# Swapping residues on a nanobody against a rubredoxin-like protein

The target is rubrerythrin rubredoxin-like domain-containing protein: MNYWICSECNYVLEAETPPEVCPSCHGKCLFTNVTCYIPECGGPDHLDQRLVAQRVKESKEGIKQSF

The starting nanobody, numbered sequentially along its chain: QVQLQESGGGLVQAGGSLRLSCAASGRTEDIRVMGWYRQAPGKEREFVATIISSGRPYYADSVKGRFTISRDNAKNTVYLQMNSLKPEDTAVYYCAAHVYGEYDGGRLIYYGKIYWGQGTQVTVSS

A model of the two together, with the target as the first chain:
């Protein structure tokens, strides 16, 4: 099992392989693997919190761009 | 922790237009996606439109070209402009806010909560 994050809306899901369409935003997006593969972040049944936090921070900084 | 207040529903003749509004309050910084879903009597709730934080919209095929979703970040409000309405658009329309998930020690506790508005009725007469 791996952790994936949607390139468009940062939805995080757990699956063997990523879906083609995001179940949250309904966009055809790219999913990036954010699984922890090293002991320092807890190993492969964990996500890498730093990768997720960086994506979330970048998205929040950009939320004033639309409308 | 997010509250949604919908407005703008009503009765309209086929070919007409309506604009729905959804104002978000509470912990709005946690919102990742906002959108509209609809449910006709005896049918499952279906996706209509979403808008992500960058402002990029996504639409169900049945509404593309007729509906436009937009967001006013200053007001934490999302709009759905519905043009060229058809009787099959008759439904209760729900605003939804998808928030970021939570995790503890790198394990995902939940995948993100969806907050719903109360629904607003849209009725399109022929």
């Amino acid at each position: 099992m791996n952790y994936w994050i949607c390139s468009e809306c940062n939805y995080v899901l757990e699956a063997e392989t990523p879906p083609e369409v995001c179940p949250s935003c309904h966009g055809k997006c790219l999913f990036t693997n954010v699984t922890c593969y090293i002991p320092e972040c807890g190993g492969p049944d964990h996500l890498d919190q730093r990768l997720v936090a960086q994506r979330v921070k970048e998205s929040k900084e950009g939320i004033k761009q639309s409308f | 922790q997010v509250q949604l207040q919908e407005s703008g529903g009503g009765l309209v003749q086929a070919g007409g237009s309506l604009r729905l509004s959804c104002a978000a309050s509470g912990r709005t910084e946690d919102i990742r996606v906002m959108g509209w879903y609809r449910q006709a009597p005896g049918k499952e709730r279906e996706f209509v439109a979403t808008i992500i934080s960058s402002g990029r919209p996504y639409y169900a095929d049945s509404v593309k070209g007729r509906f436009t979703i937009s967001r006013d970040n200053a007001k934490n409000t999302v709009y759905l402009q519905m043009n060229s309405l058809k009787p099959e658009d008759t439904a209760v329309y729900y605003c939804a806010a998808h928030v970021y998930g939570e995790y503890d020690g790198g394990r995902l506790i939940y995948y993100g909560k969806i907050y719903w508005g109360q629904g607003t009725q849209v009725t399109v007469s022929s």

Every structure and outcome here is computed, and none has been tested in the lab.

## Round 1: V to I at position 33, H to Y at 98, R to G at 107, Y to L at 111

Binder V33 rests on target C9 and C25, H98 hydrogen-bonds to target S24, and the other two lack steady contacts. Is there room for larger residues at 33 and 98?

Result: The swaps are predicted to destabilize the complex severely, so the starting design remains the template, the best so far. No reliable pose emerges, leaving crowding only a guess.

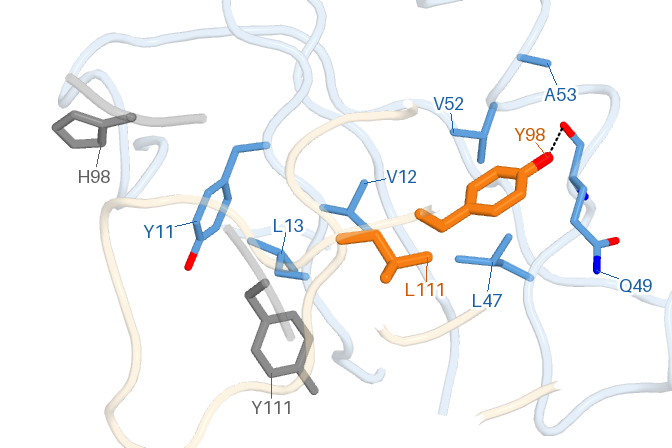
Y to L at 111 and H to Y at 98 near target Y11, V12 and V52, with old side chains gray, new ones orange and target residues blue. These views use one predicted model apiece and draw its polar contacts as dashes; the text goes by what most predictions agree on, which may be fewer bonds.

## Round 2: Y to K at position 58, Y to S at 100, G to Y at 105 and 106

Binder Y58 hydrogen-bonds to target E8 and covers C25, H26 and G27. Binder Y100 meets target V56 and K60, while neither glycine has a steady partner. Can new tyrosines replace the old?

Result: The variant underperforms in silico. Its placement is uncertain, but it may miss the two contacting rings.

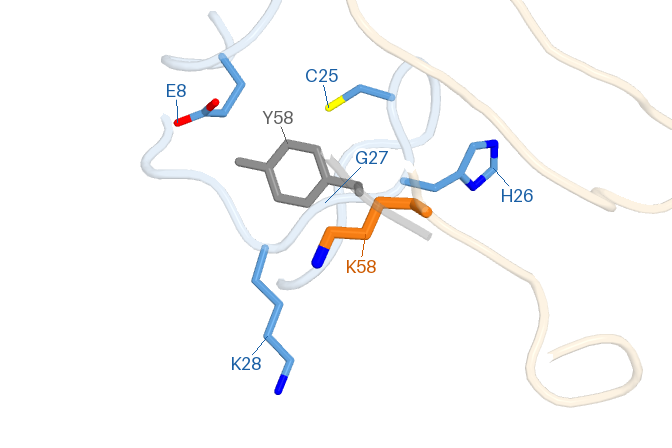
Y to K at 58, with target E8 and C25 through K28.

## Round 3: V to L at position 33, Y to L at 58

Both binder residues touch target C25. Does leucine suit this loop?

Result: The pair is predicted to be very harmful, with no dependable pose. Leucine lacks tyrosine's flat face and hydroxyl, though either swap could be responsible.

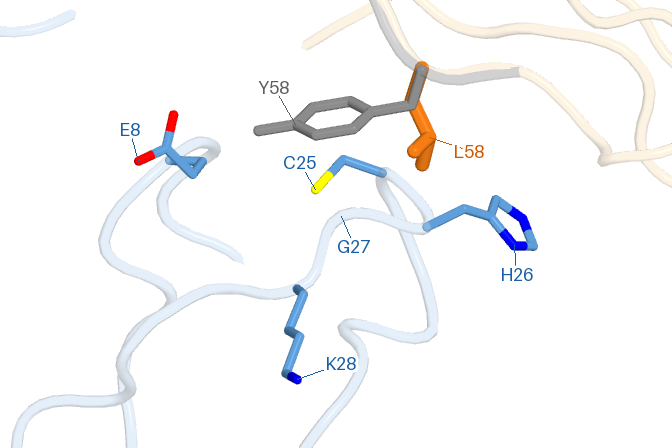
Y to L at 58, overlaid on the earlier pose beside target E8 and H26.

## Round 4: T to G at position 50, S to D at 54, H to F at 98, G to P at 106

Binder T50 and H98 hydrogen-bond to the target's C25 backbone and S24, respectively. Binder S54 grazes target Q65, and G106 has no steady partner. Are those bonds dispensable?

Result: This design underperforms badly in silico and cannot be placed reliably. Neither new side chain at 50 or 98 can hydrogen-bond, a plausible cost.

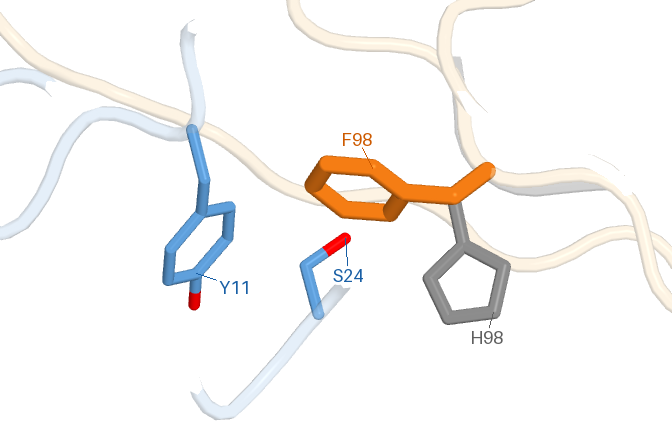
H to F at 98, overlaid on the earlier pose beside target Y11 and S24.

## Round 5: R to T at position 32, S to N at 53, S to G at 54, Y to T at 58

Binder R32 contacts target Y11 and S24, the serines brush target I63 and Q65, and Y58 covers the target's C25 loop. Will small residues do?

Result: The set is predicted to be harmful. The pose is unresolved, but threonine may lack the reach of arginine and tyrosine.

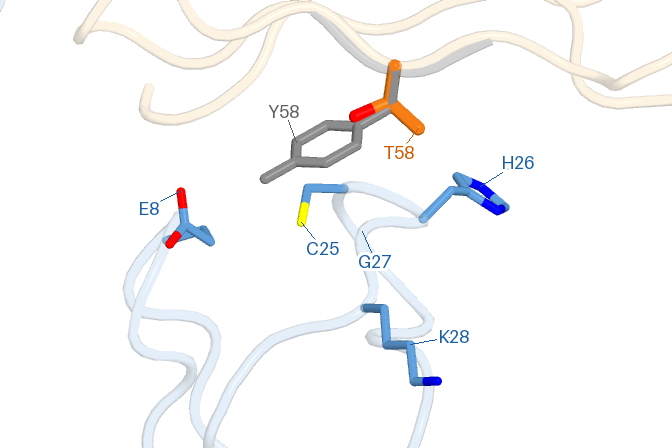
Y to T at 58, overlaid on the earlier pose beside target E8 and H26.

## Round 6: I to V at position 52, S to Y at 53, Y to H at 100

Binder I52 lies against target E8 and C25, S53 skims target I63, and Y100 leans on the target helix at V56 and K60. What does redistributing bulk do?

Result: It is predicted to stabilize the complex, and all three swaps enter the template. V52 sits on target C9 and C25. Y53 hydrogen-bonds to target S59 and contacts I63 and F67. H100 lies along target C9 through Y11 and hydrogen-bonds to S24, suggesting that a compact polar ring suits that site.

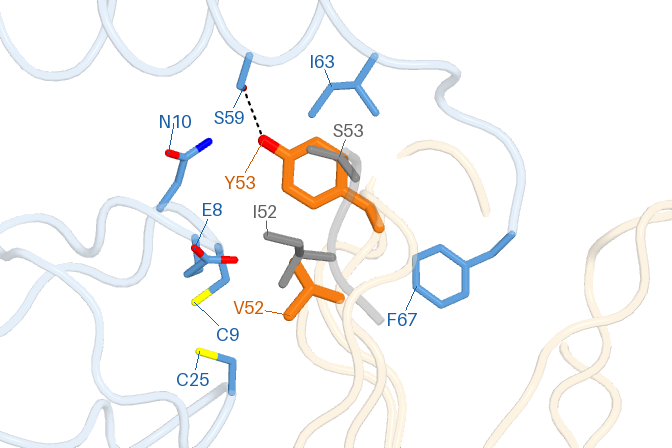
S to Y at 53 and I to V at 52, with target C9, S59, I63 and F67.

## Round 7: T to E at position 50, S to A at 54, Y to G at 58, Y to S at 110

Binder T50 and Y58 hold the target's C25 loop, S54 grazes target E8 and I63, and Y110 bonds to target V12's backbone. Can the interface absorb these swaps?

Result: They are predicted to be highly destabilizing, and no trustworthy pose appears. Adding charge while removing a ring may disrupt the grip on the loop.

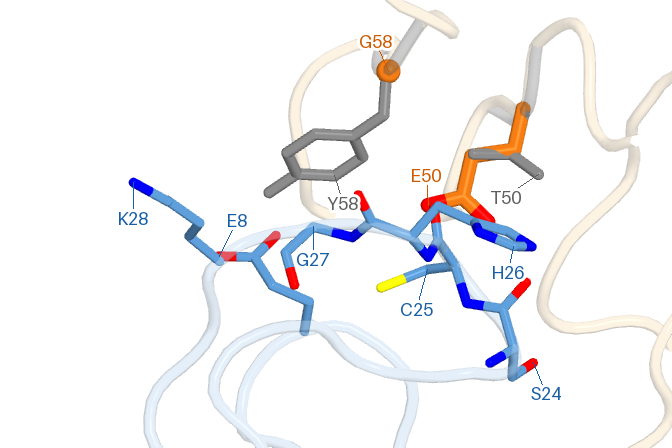
T to E at 50 and Y to G at 58, overlaid on the earlier pose beside target C25 and H26.

## Round 8: Y to V at position 110, G to N at 112

Binder Y110 both touches and hydrogen-bonds to target V12, while G112 has no steady contact. How does this pair fare?

Result: It outperforms in silico and becomes the template. V110 meets target V12 and V52, while N112 rests on target Y11 and takes over the V12 backbone bond. Dividing the work between a hydrophobe and an amide may suit this strand, even though binder Y58 loses its bond to target E8.

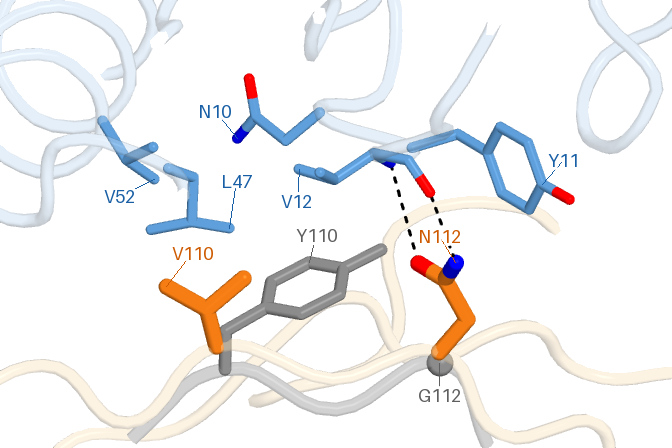
Y to V at 110 and G to N at 112, with target Y11, V12 and V52.

## Round 9: R to Q at position 32, V to Y at 52, Y to Q at 53, Y to T at 58

Binder R32 touches target C9, near the similarly positive K60. Binder V52 and Y58 meet target C25, and Y53 bonds to target S59. Does removing the charge pay off in this company?

Result: The combination is predicted to be very harmful. Q32 keeps target C9, Y52 shifts toward target E8, Q53 loses the hydrogen bond, and T58 retains only target H26. Thinner loop coverage may outweigh any charge relief.

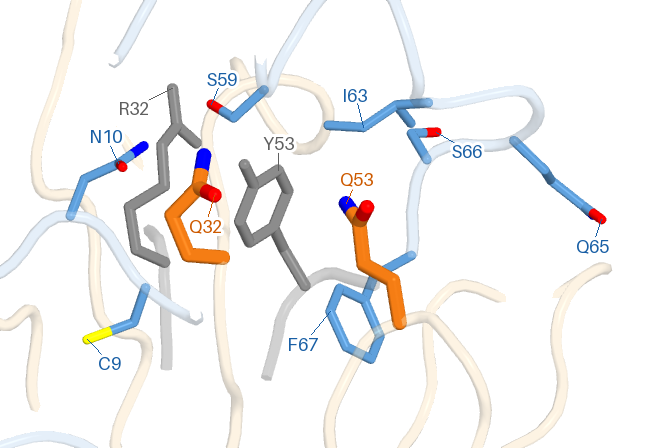
Y to Q at 53 and R to Q at 32, with target C9, S59 and F67.

## Round 10: I to W at position 31, M to I at 34, Y to W at 103, R to N at 107

Binder I31 and M34 press against target F67, Y103 skims the target helix, and R107 lacks a steady partner. Does tryptophan add grip?

Result: The design underperforms heavily in silico. W103 reaches target A53 and K57, but the other three make no lasting contact. Losing hydrophobic cover on target F67 is a likely cost.

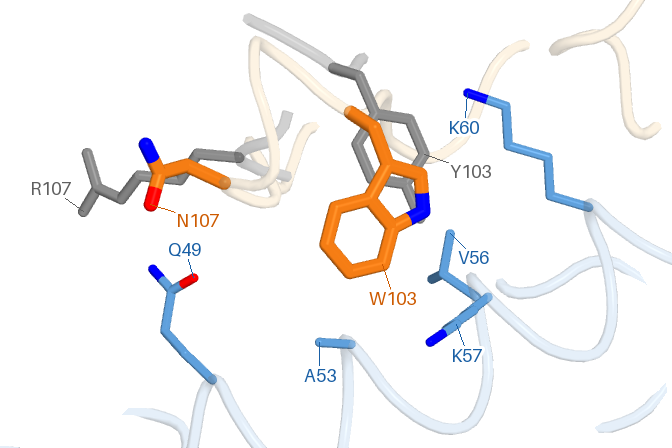
Y to W at 103 and R to N at 107, with target A53 and K57.

## Round 11: I to Q at position 51, Y to I at 103, N to D at 112

Binder I51 touches target F67, Y103 brushes target V56 and K60, and N112 bonds to target V12's backbone. Is more polarity at 51 and 112 tolerated?

Result: Strong destabilization is predicted. Q51 and I103 scarcely reach the target, and D112 keeps target Y11 but loses the bond, perhaps because aspartate cannot donate one. Binder R56's salt bridge to target E8 also disappears.

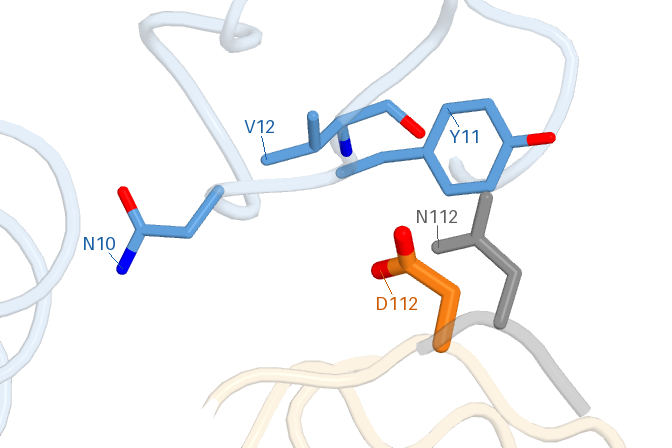
N to D at 112, with target N10, Y11 and V12.

## Round 12: Y to L at position 53, V to Y at 110

Binder Y53 spans target S59, I63 and F67, while V110 bridges target V12 and V52. What if the tyrosine moves?

Result: The move is predicted to be harmful. L53 meets target S66 and F67, and Y110 regains its backbone bond but misses target V52. Reduced contact with the target's helical residues may explain it.

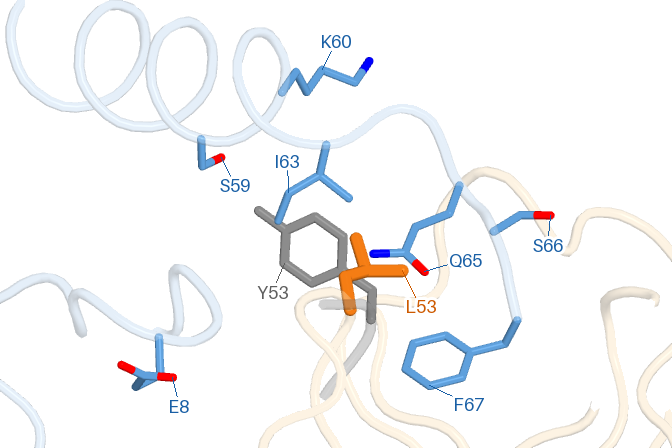
Y to L at 53, with target S59, I63, S66 and F67.

## Round 13: V to I at position 52, Y to S at 53, D to E at 104, Y to S at 111

Binder V52 touches target C9 and C25, Y53 reaches target S59, I63 and F67, and the others lack steady contacts. How do the original residues at 52 and 53 fare now?

Result: The variant underperforms in silico. I52 trades target C9 for E8, and S53 keeps only target F67. Either shift could contribute.

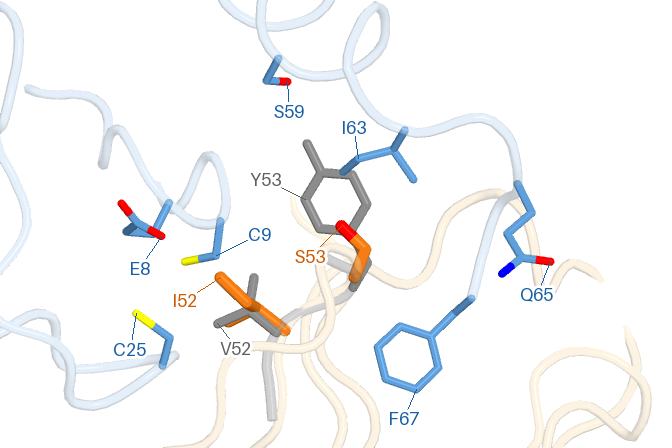
Y to S at 53 and V to I at 52, with target E8, C9 and F67.

## Round 14: V to L at position 52, Y to R at 53

Binder V52 sits on the two target cysteines, and Y53 bonds to target S59. Do more flexible side chains fit?

Result: They are predicted to destabilize the complex greatly. L52 shifts toward target E8, R53 keeps target I63 and F67 without the bond, and binder Y58 slips off target C25. Extra length at 52 may disturb the loop packing.

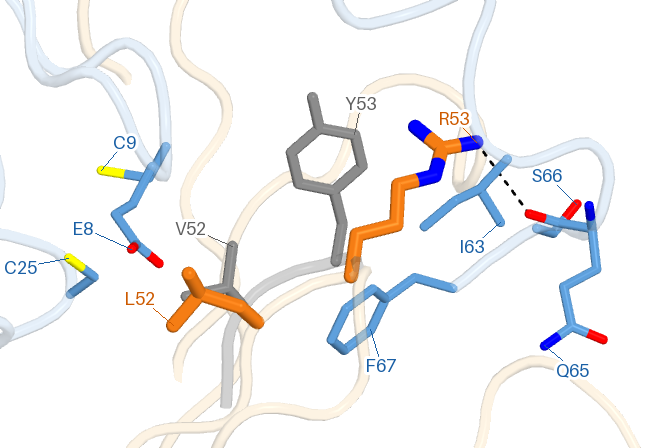
Y to R at 53 and V to L at 52, with target E8, C25 and F67.

## Round 15: R to S at position 32, V to T at 52, I to V at 114

Binder R32 and V52 share target C9, while I114 has no steady contact. Can small polar residues substitute?

Result: The swaps are predicted to be harmless but no real gain, so the template stays. S32 bonds to target C9's backbone, and T52 touches target E8. The new bond and reduced repulsion may offset lost packing.

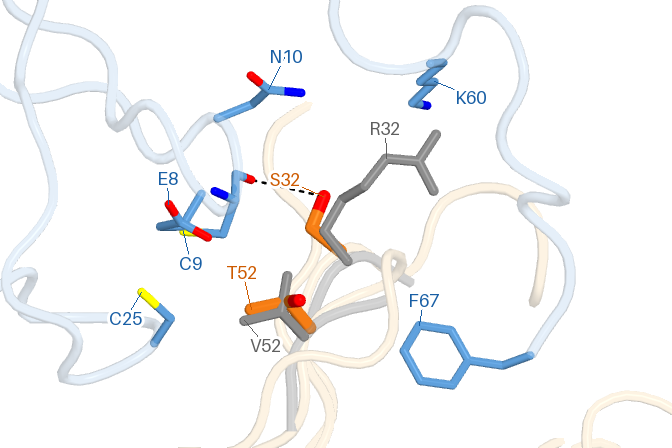
V to T at 52 and R to S at 32, with target E8, C9 and K60.

## Round 16: Y to S at position 53, Y to H at 58, H to G at 98, R to T at 107

Binder Y53 and H98 bond to target S59 and S24, respectively. Y58 covers the target's C25 loop, and R107 lacks a steady partner. Can all four shrink?

Result: The set is predicted to be harmful. H58 bonds to target E8 but leaves C25, S53 keeps only target F67, and G98 and T107 hold nothing steadily. Uncovering target S24 and C25 probably matters.

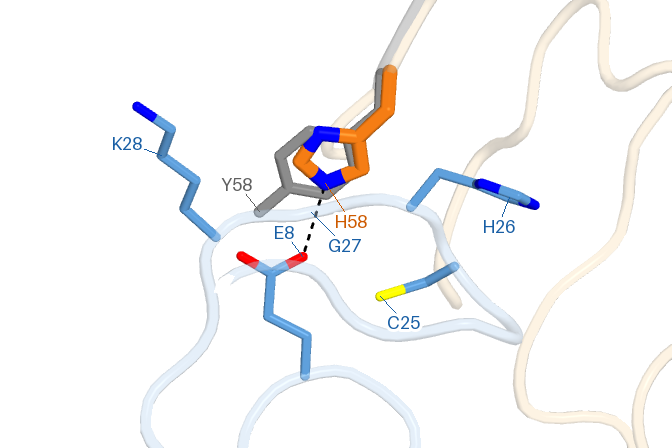
Y to H at 58, with target E8, H26 and G27.

## Round 17: R to N at position 32, Y to S at 53, H to K at 98, G to F at 101

Binder R32 sits near target K60, Y53 bonds to target S59, H98 bonds to target S24, and G101 has no steady contact. Is a ring at 101 worth one at 53?

Result: The design outperforms in silico and becomes the template. F101 spans target N10, V12, V52 and V56, and K98 bonds to target S24's backbone. N32 and S53 make only glancing contact. New hydrophobic packing and less repulsion plausibly compensate, though no swap is tested alone.

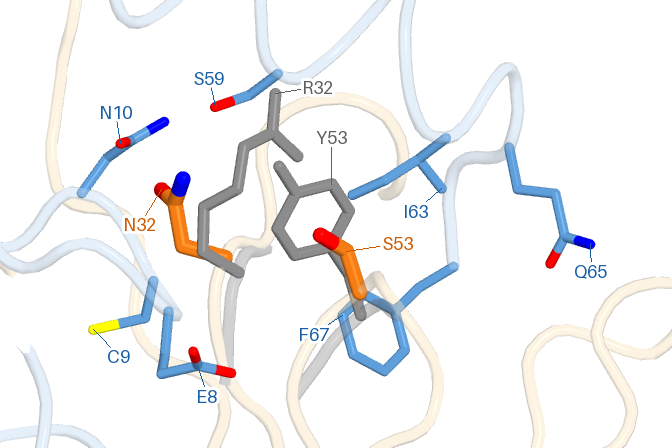
Y to S at 53 and R to N at 32, with target C9, I63 and F67.

## What this target wants

The best design carries the swaps of rounds 6, 8 and 17, with position 53 back to serine: QVQLQESGGGLVQAGGSLRLSCAASGRTEDINVMGWYRQAPGKEREFVATIVSSGRPYYADSVKGRFTISRDNAKNTVYLQMNSLKPEDTAVYYCAAKVHFEYDGGRLIVYNKIYWGQGTQVTVSS

It far outperforms the start in silico, with moderate confidence in its predicted interface.

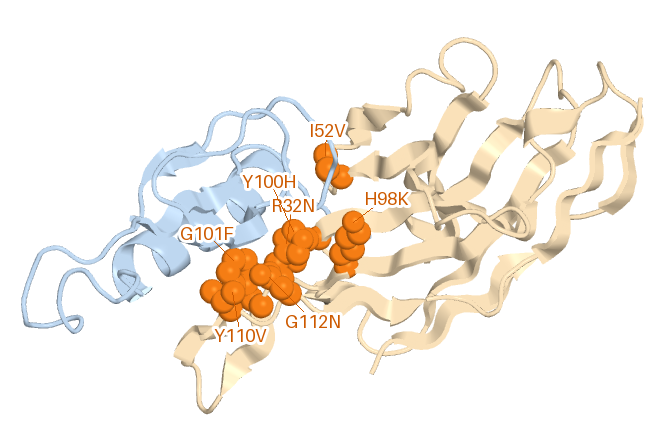
The final complex, with the target pale blue, the binder pale orange and side chains that differ from the start as orange spheres.

The predictions favor a well-covered target loop from S24 to G27, using compact V33 and V52, aromatic Y37, F47 and Y58, and hydrogen-bonding T50 and K98 on the binder. Nearby, positive binder R56 pairs with target E8.

Along target C9 to V12, they favor backbone hydrogen bonds from binder H100 and N112, with hydrophobic binder F101, L108 and V110 covering target V12 and the neighboring helix. Target F67 suits the hydrophobic binder residues I31, M34 and I51, while binder 32 and 53 can be small and polar.

Because swaps come in groups, the cautions are inferences: avoid replacing Y58, enlarging 33 or 52, removing hydrogen bonding at 98, placing acids at 50 or 112, or uncovering target F67.